Side-chain substitutions in a minibinder against a DUF255 domain-containing protein

The target is a bacterial DUF255 domain-containing protein, possibly a single domain of it.

Target sequence: MKYIVLTLLLISSLWSVELGWSDDYEASLKVAQKENKNLYILITSSTCGWCKKFKNTTLQDKEVLKMLNEKYILVHLDRDIDDFPSWMKVKSVPRHYFVTAKGKEIFTFLGYWDSLDFKSFLGDVEEKIKQDIK

Starting binder sequence: MSEAIKQLIAIMREALENGEELSQSKARDIVRALIRQLLAEDVEESDELVDLVDEFAERYGLN

The predicted pose of the binder on its target:
């Protein structure tokens, strides 16, 4: 009874707040609506060297993670495995999407970027979001 | 679309057409400038622009 329930809860906690990364776009929209946040979606492939570099360098920067977690529900999708909305163009990776809780594209850009550049882009995207709300 | 964005697009297209030898760093500088200008002007990437940037990145090893 209790151990079976705890075991299932531990398995289902792969979505833990500490990790902050979902692999389910549609479920993430529902979470974004509930939390009144936008989505940041990182799209990669298993054979992408620049994707690995982004994960192992820029996404290890604690300031980058703080900026992302404060404003976004974090989603990671594999280009070759995961489901995407029909409007989302996915060819080259790594690709970055910023999307409203209603599923509307805010902005997208391609590539590996170091912490300095990525933090600068995040700031610019936040400014765009502020302008769009008005 | 502003002249700055049009000029960056022209630079990328011309480099691809002429087979220019660009360093990975210089090619990345061009893409960085485009991203910044798009954000500064609140301009979204069209499908055509996404395709151009994808082709440019593939040619110069940015993807």
């Amino acid at each position: 009874m209790k151990y079976i329930v705890l075991t299932l809860l531990l398995i289902s906690s792969l979505w833990s707040v500490e990790l902050g990364w979902s692999d389910d776009y549609e479920a993430s929209l529902k979470v974004a609506q509930k939390e009144n946040k936008n989505l940041y979606i990182l799209i990669t492939s298993s054979t992408c060297g620049w994707c690995k570099k982004f994960k192992n360098t820029t996404l290890q920067d604690k300031e980058v993670l703080k900026m992302l977690n404060e404003k976004y529900i974090l989603v990671h999708l594999d280009r070759d495995i995961d489901d995407f909305p029909s409007w989302m163009k996915v060819k080259s990776v790594p690709r970055h999407y910023f999307v409203t809780a209603k599923g509307k594209e805010i902005f997208t850009f391609l590539g590996y970027w170091d912490s300095l550049d990525f933090k600068s882009f995040l700031g610019d995207v936040e400014e765009k979001i502020k302008q769009d709300i008005k | 679309m502003s002249e700055a964005i049009k000029q960056l697009i022209a630079i990328m297209r011309e480099a691809l057409e002429n087979g220019e030898e660009l360093s990975q760093s210089k090619a990345r500088d061009i893409v960085r400038a485009l991203i910044r200008q798009l954000l500064a002007e609140d301009v979204e990437e069209s499908d055509e622009l996404v395709d151009l940037v994808d082709e440019f990145a593939e040619r110069y090893g940015l993807n």

Nothing here was measured: all structures and effects on binding are computed predictions.

The first variant, p.Val53Trp, enlarges a residue in binder helix 3 that rests against target Leu110. It is predicted to bind more weakly than the starting design, which remains the incumbent, the best design so far. The tryptophan touches both Leu110 and Phe109 of the target, and contacts appear elsewhere too. These gains do not explain the setback, although a large ring may fit poorly in a space suited to valine.

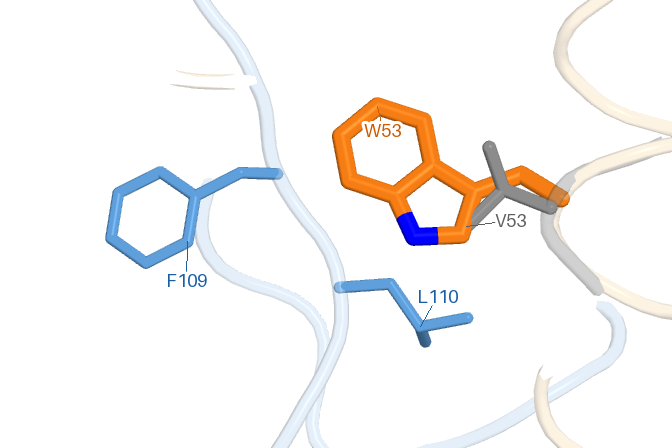
Close-up of p.Val53Trp, with the old side chain in gray, the new one in orange, and target Phe109 and Leu110 in blue. The close-ups each come from a single predicted structure, whose polar contacts are dashed; some don't hold up in repeat predictions, and the text doesn't count them.

Substitution p.Asp51Asn neutralizes a helix 3 residue that forms a salt bridge with target Lys89. Relative to the incumbent, predicted binding is essentially unchanged, and the aspartate stays. Asparagine finds no lasting partner, and the bridge from binder Glu45 to target Arg95 also disappears. Neither ion pair seems to contribute much, perhaps because water competes for the charged groups.

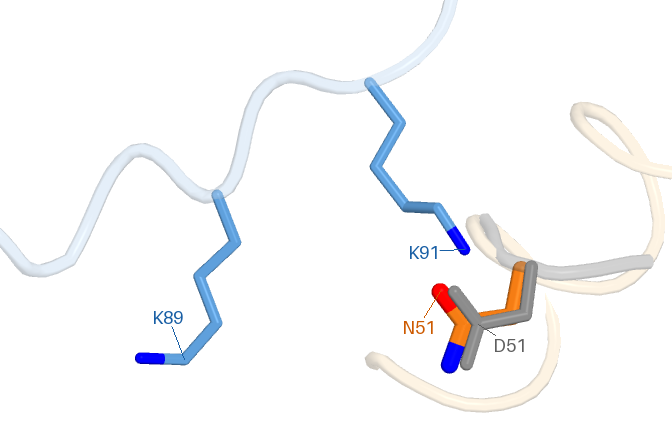
The p.Asp51Asn site with target Lys89 and Lys91.

In helix 2, p.Leu39Ile alters a side chain lying against target Phe107, Asp124 and Val125. The variant loses heavily to the incumbent on predicted affinity and is discarded. Isoleucine keeps the same neighbors, but binder Val53 parts from target Leu110. Moving the side-chain branch closer to the backbone may shift how the whole binder sits.

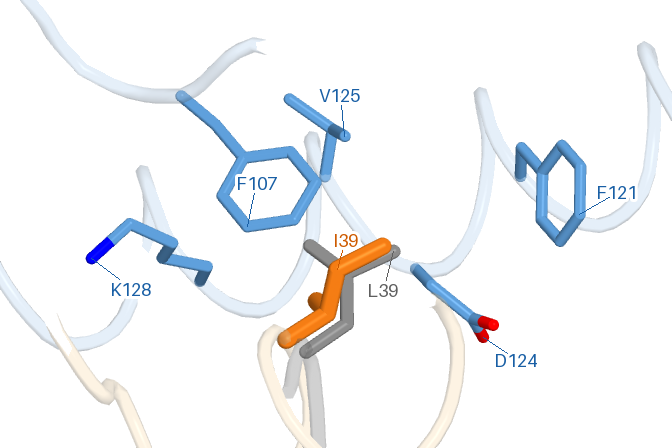
Substitution p.Leu39Ile among target Phe107, Phe121, Asp124, Val125 and Lys128.

Variant p.Ile35Leu changes the helix 2 residue that meets an aromatic cluster on the target: Phe107, Phe109, Trp113 and Phe121. It appears to impair modelled binding severely, so isoleucine stays. Leucine misses Phe107, while binder Glu45 and Val53 lose target Arg95 and Leu110, respectively. Since the two side chains are isomers, the likely cause is shape.

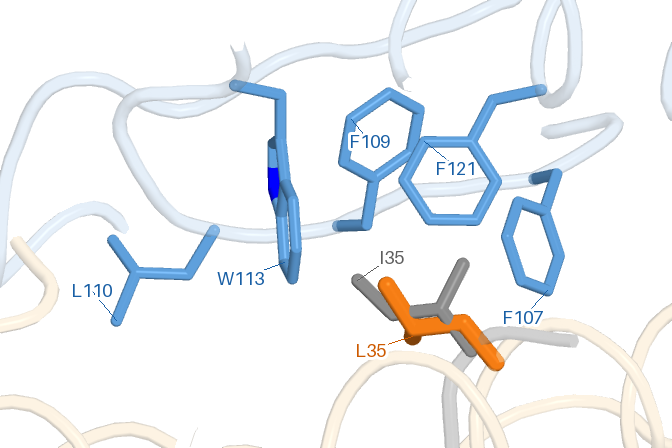
Substitution p.Ile35Leu with target Phe107, Phe109, Leu110, Trp113 and Phe121.

Substitution p.Arg32Ala truncates a helix 2 arginine that lies along target Trp113 and Phe121 and pairs with target Asp117. The computed result is worse than the incumbent's, and the variant is set aside. Alanine reaches only Trp113, although binder Leu39 gains a contact with target Lys128. Arginine probably serves twice here, covering aromatic surface with its long chain and meeting an acid with its charged tip.

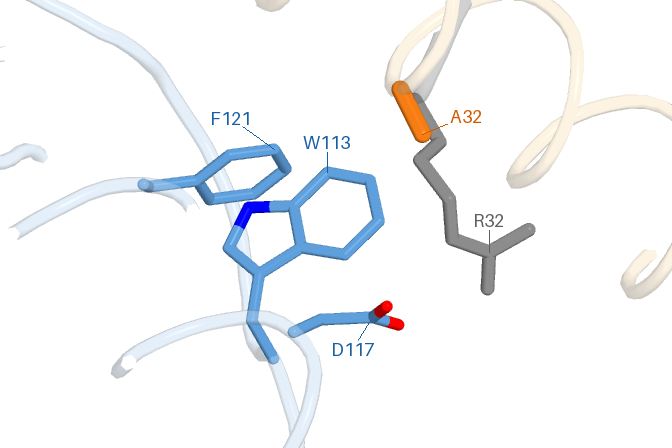
The p.Arg32Ala site with target Trp113, Asp117 and Phe121.

Variant p.Val53Phe returns to the helix 3 valine beside target Leu110. Calculations indicate that it strongly disfavors complex formation, and valine is retained. The phenyl ring only grazes target Arg95 and Leu110, while binder Glu45 picks up target Thr108. Both aromatic replacements suggest a site that prefers a compact residue, though size cannot be everything, since the larger tryptophan costs less.

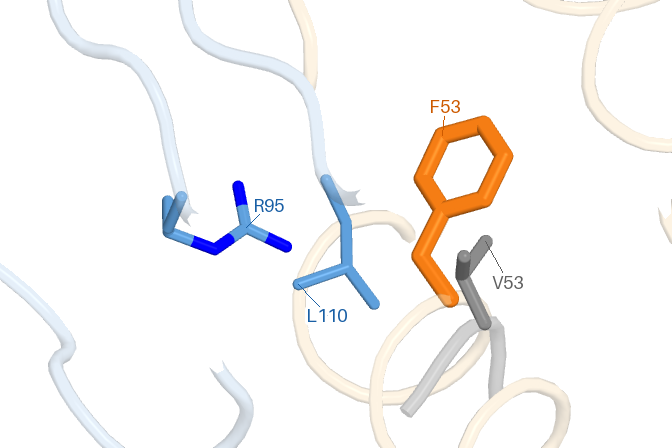
Substitution p.Val53Phe beside target Arg95 and Leu110.

In the binder's C-terminal loop, p.Leu62Trp replaces a leucine that only brushes target Trp50 and Gly111. The variant is predicted to be a weaker binder than the incumbent and is dropped. The new ring lies against target Leu110, Gly111 and Trp113, and binder Leu39 and Glu45 also gain contacts. The added packing leaves the loss unexplained, and shows that a fuller interface need not be a better one.

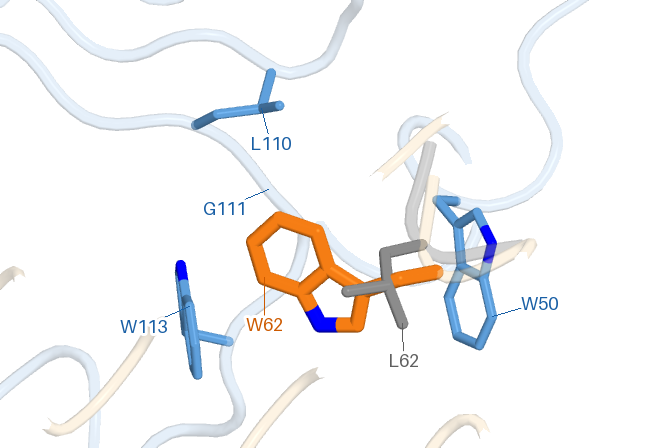
Substitution p.Leu62Trp with target Trp50, Leu110, Gly111 and Trp113.

Substitution p.Leu38Tyr puts a phenol ring where a helix 2 leucine touches target Phe107. Predicted binding deteriorates, so the incumbent stands. Tyrosine still meets Phe107, but binder Glu45 loses its bridge to target Arg95 and lies near the similarly charged target Glu105. Losing that bridge was tolerated with p.Asp51Asn, so the new repulsion or the ring's bulk is the likelier cause.

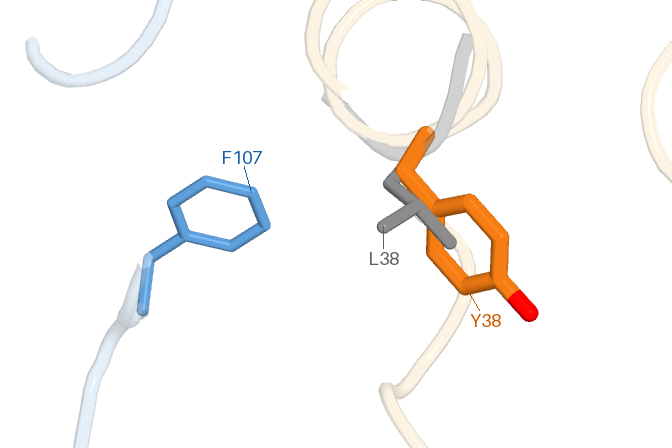
The p.Leu38Tyr site beside target Phe107.

Variant p.Asp42Gly removes a side chain from the loop between binder helices 2 and 3, where aspartate pairs with target Lys128 but also sits close to target Asp132. It wins on predicted affinity and becomes the incumbent. Glycine makes only glancing contact with Lys128, and binder Asp47 now touches target Lys89. Relief of the repulsion between the acids may outweigh the lost salt bridge, and glycine's backbone freedom may also ease the turn.

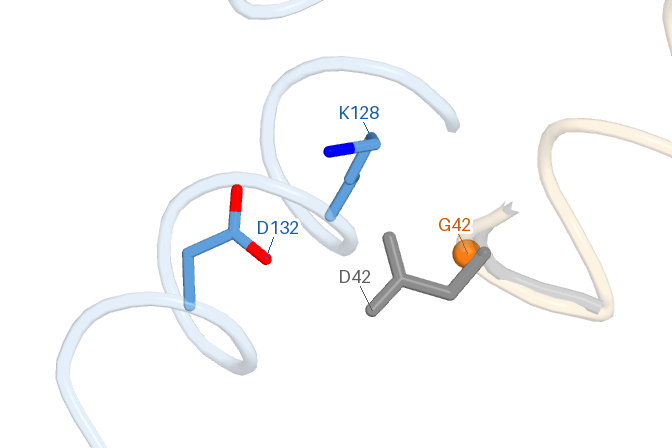
Substitution p.Asp42Gly with target Lys128 and Asp132.

On this Gly42 background, p.Ile35Val trims one carbon from the helix 2 residue facing target Phe107, Phe109, Trp113 and Phe121. The substitution appears to impair modelled binding and is not kept. Valine holds the phenylalanines but falls short of Trp113. Leucine had missed Phe107 instead, which suggests that spanning the cluster takes both the length and the branching of isoleucine.

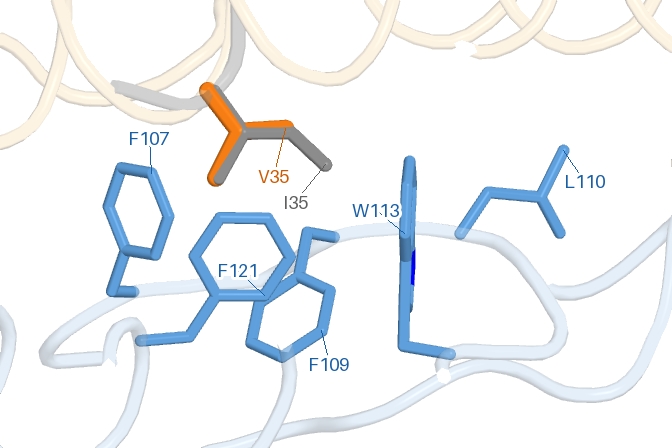
Substitution p.Ile35Val among target Phe107, Phe109, Leu110, Trp113 and Phe121.

Substitution p.Arg36Tyr replaces a helix 2 arginine that hydrogen-bonds to Ser120, leans on Phe121 and pairs with Asp124, all on the target. The variant is computed to be about equivalent to the incumbent, which stays. Tyrosine keeps the hydrogen bond and lies against Ser120 and Phe121, but has no salt bridge. Either the bridge matters little or the ring's packing compensates.

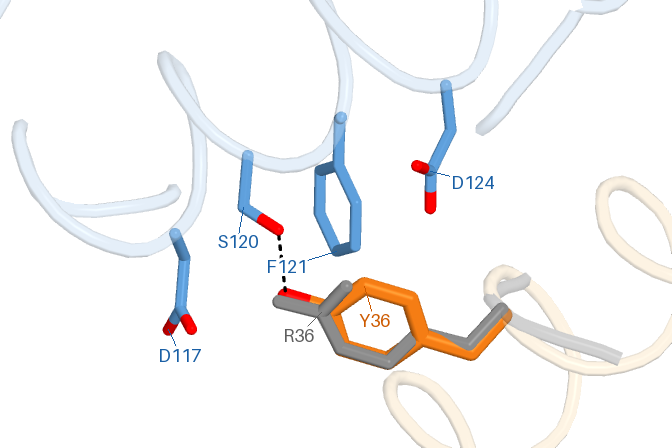
The p.Arg36Tyr site with target Asp117, Ser120, Phe121 and Asp124.

At the binder's C terminus, p.Asn63Val replaces an asparagine that touches and hydrogen-bonds to target Ser92. Calculations indicate that it favors complex formation, and it joins Gly42 in a new incumbent. Valine stays against Ser92 and also reaches target Leu110, while binder Asp54 now hydrogen-bonds to both the side chain and backbone of Ser92. The gain plausibly comes from adding nonpolar contact while another residue takes over the polar role.

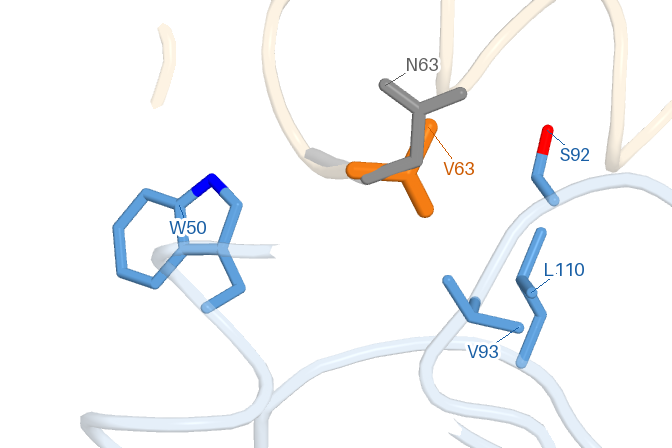
Substitution p.Asn63Val with target Trp50, Ser92, Val93 and Leu110.

Variant p.Lys26Glu reverses the charge of a helix 2 residue that has no persistent contact with the target. Its predicted binding is comparable to the incumbent's, and it is not adopted. Glutamate likewise finds no partner, as would be expected outside the interface. Binder Arg36 regains its bridge to target Asp124, absent in the current incumbent, without evident benefit.

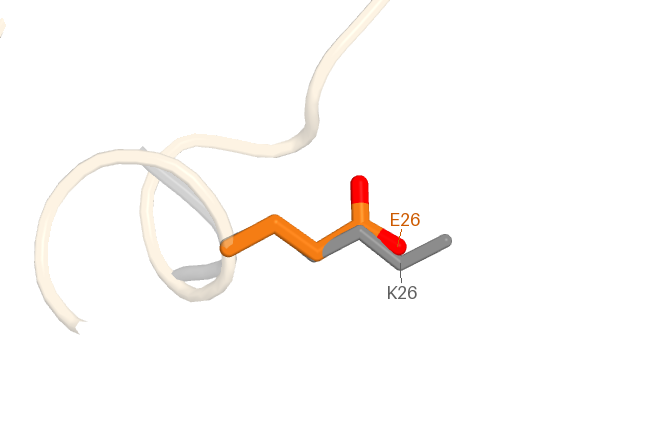
The p.Lys26Glu site, with no target residue near enough to draw.

Substitution p.Arg36Lys exchanges one basic residue for another in helix 2, where the incumbent's arginine touches only target Phe121. Predicted binding persists almost unchanged, and arginine remains. Lysine keeps that contact, hydrogen-bonds to target Ser120 and pairs with target Asp124. Arginine, tyrosine and lysine all reach Phe121 and fare alike, suggesting that the polar details here count for little.

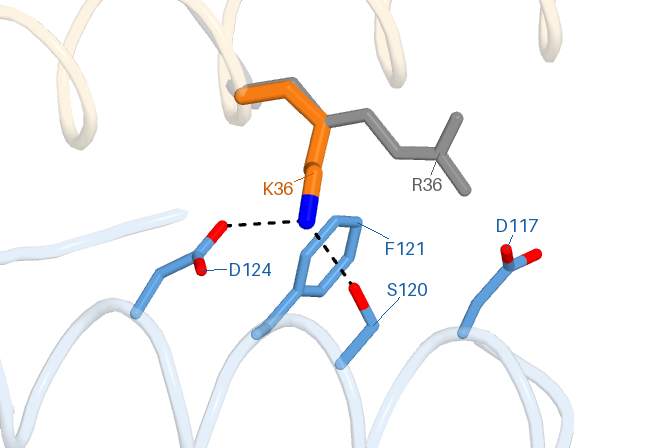
Substitution p.Arg36Lys with target Asp117, Ser120, Phe121 and Asp124.

Variant p.Arg28Asp shortens and reverses the charge of a helix 2 residue that hydrogen-bonds to the backbone of target Tyr112 and rests on target Trp113. It loses by a wide margin on predicted affinity and is rejected. Aspartate makes no stable contact, and the surrounding interface rearranges. Binder Arg32 takes over the Tyr112 bond but leaves target Phe121, binder Val31 loses Trp113, and binder Asp54 loses its bond to the target Ser92 backbone. Binder Arg36 and Leu39 gain aromatic neighbors. Such widespread shifts suggest that Arg28 holds the helix in register.

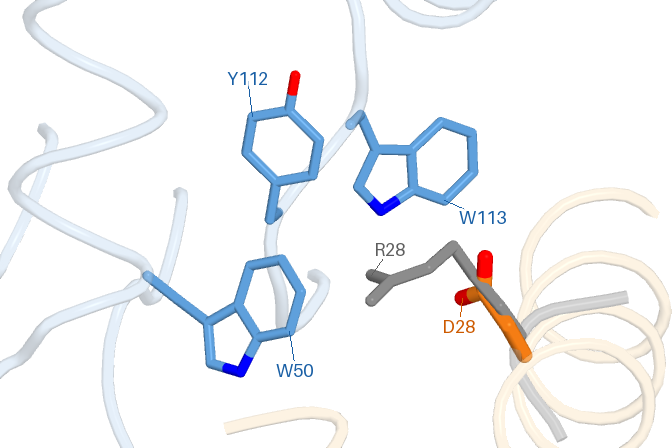
The p.Arg28Asp site with target Trp50, Tyr112 and Trp113.

In the loop after binder helix 2, p.Glu44Ile replaces a glutamate paired with target Lys128. It appears to have little effect on modelled binding, leaving the incumbent in place. Isoleucine settles against target Glu105 and Ile106, seemingly trading an ion pair for packing of similar value.

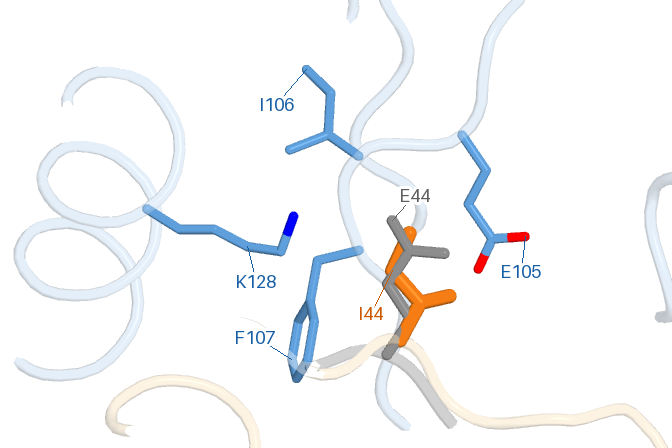
Substitution p.Glu44Ile with target Glu105, Ile106, Phe107 and Lys128.

Substitution p.Glu45Pro constrains the same loop at a residue that now only skims target Arg95 and Thr108. The computed outcome is roughly equivalent to the incumbent's, and the change is not carried forward. Proline contacts target Phe107, but binder Asp54 loses its hydrogen bonds to target Ser92. The gain and the loss may cancel.

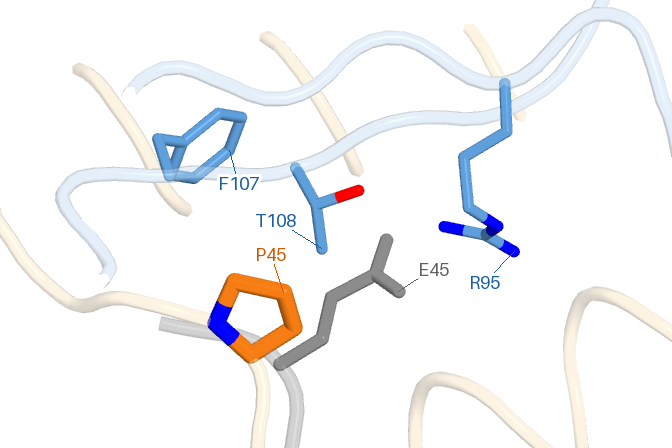
The p.Glu45Pro site with target Arg95, Phe107 and Thr108.

The best design overall is p.Asp42Gly + p.Asn63Val. It is predicted to bind far better than the starting design, and its interface is modelled with confidence.

Final binder sequence: MSEAIKQLIAIMREALENGEELSQSKARDIVRALIRQLLAEGVEESDELVDLVDEFAERYGLV

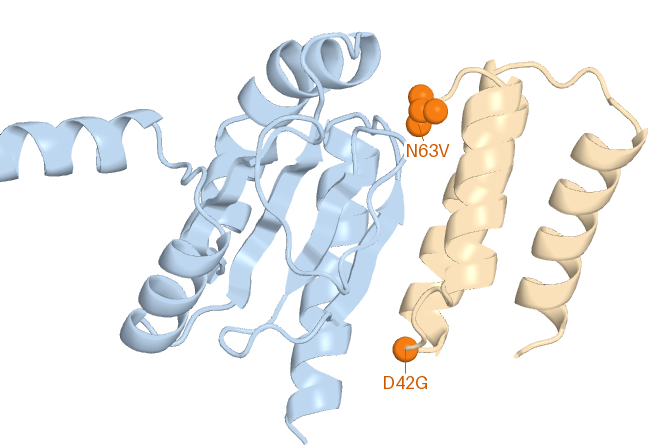
The whole final complex, with the target in pale blue, the binder in pale orange, and the p.Asp42Gly and p.Asn63Val sites as orange spheres.

The predictions favor a binder that lays a closely fitted helix across target Phe107, Phe109, Trp113 and Phe121. On that helix, position 35 calls for isoleucine to span the rings, and positions 38 and 39 prefer leucine to the alternatives tried. Binder positions 28 and 32 favor arginine, whose long chain covers aromatic surface while its tip reaches the target's Tyr112 backbone or Asp117, respectively. Beside target Leu110, the preference is for compact nonpolar residues, with valine at binder positions 53 and 63, while binder Asp54 supplies hydrogen bonds to target Ser92. At binder position 42, near target Asp132, glycine is preferred to aspartate.

Binder positions 26, 36, 44, 45 and 51 tolerate the substitutions tried, and several salt bridges there seem dispensable. The predictions argue against aromatic residues at binder positions 38, 53 and 62, short replacements for Arg28 or Arg32, and even seemingly conservative changes of shape at Ile35 and Leu39.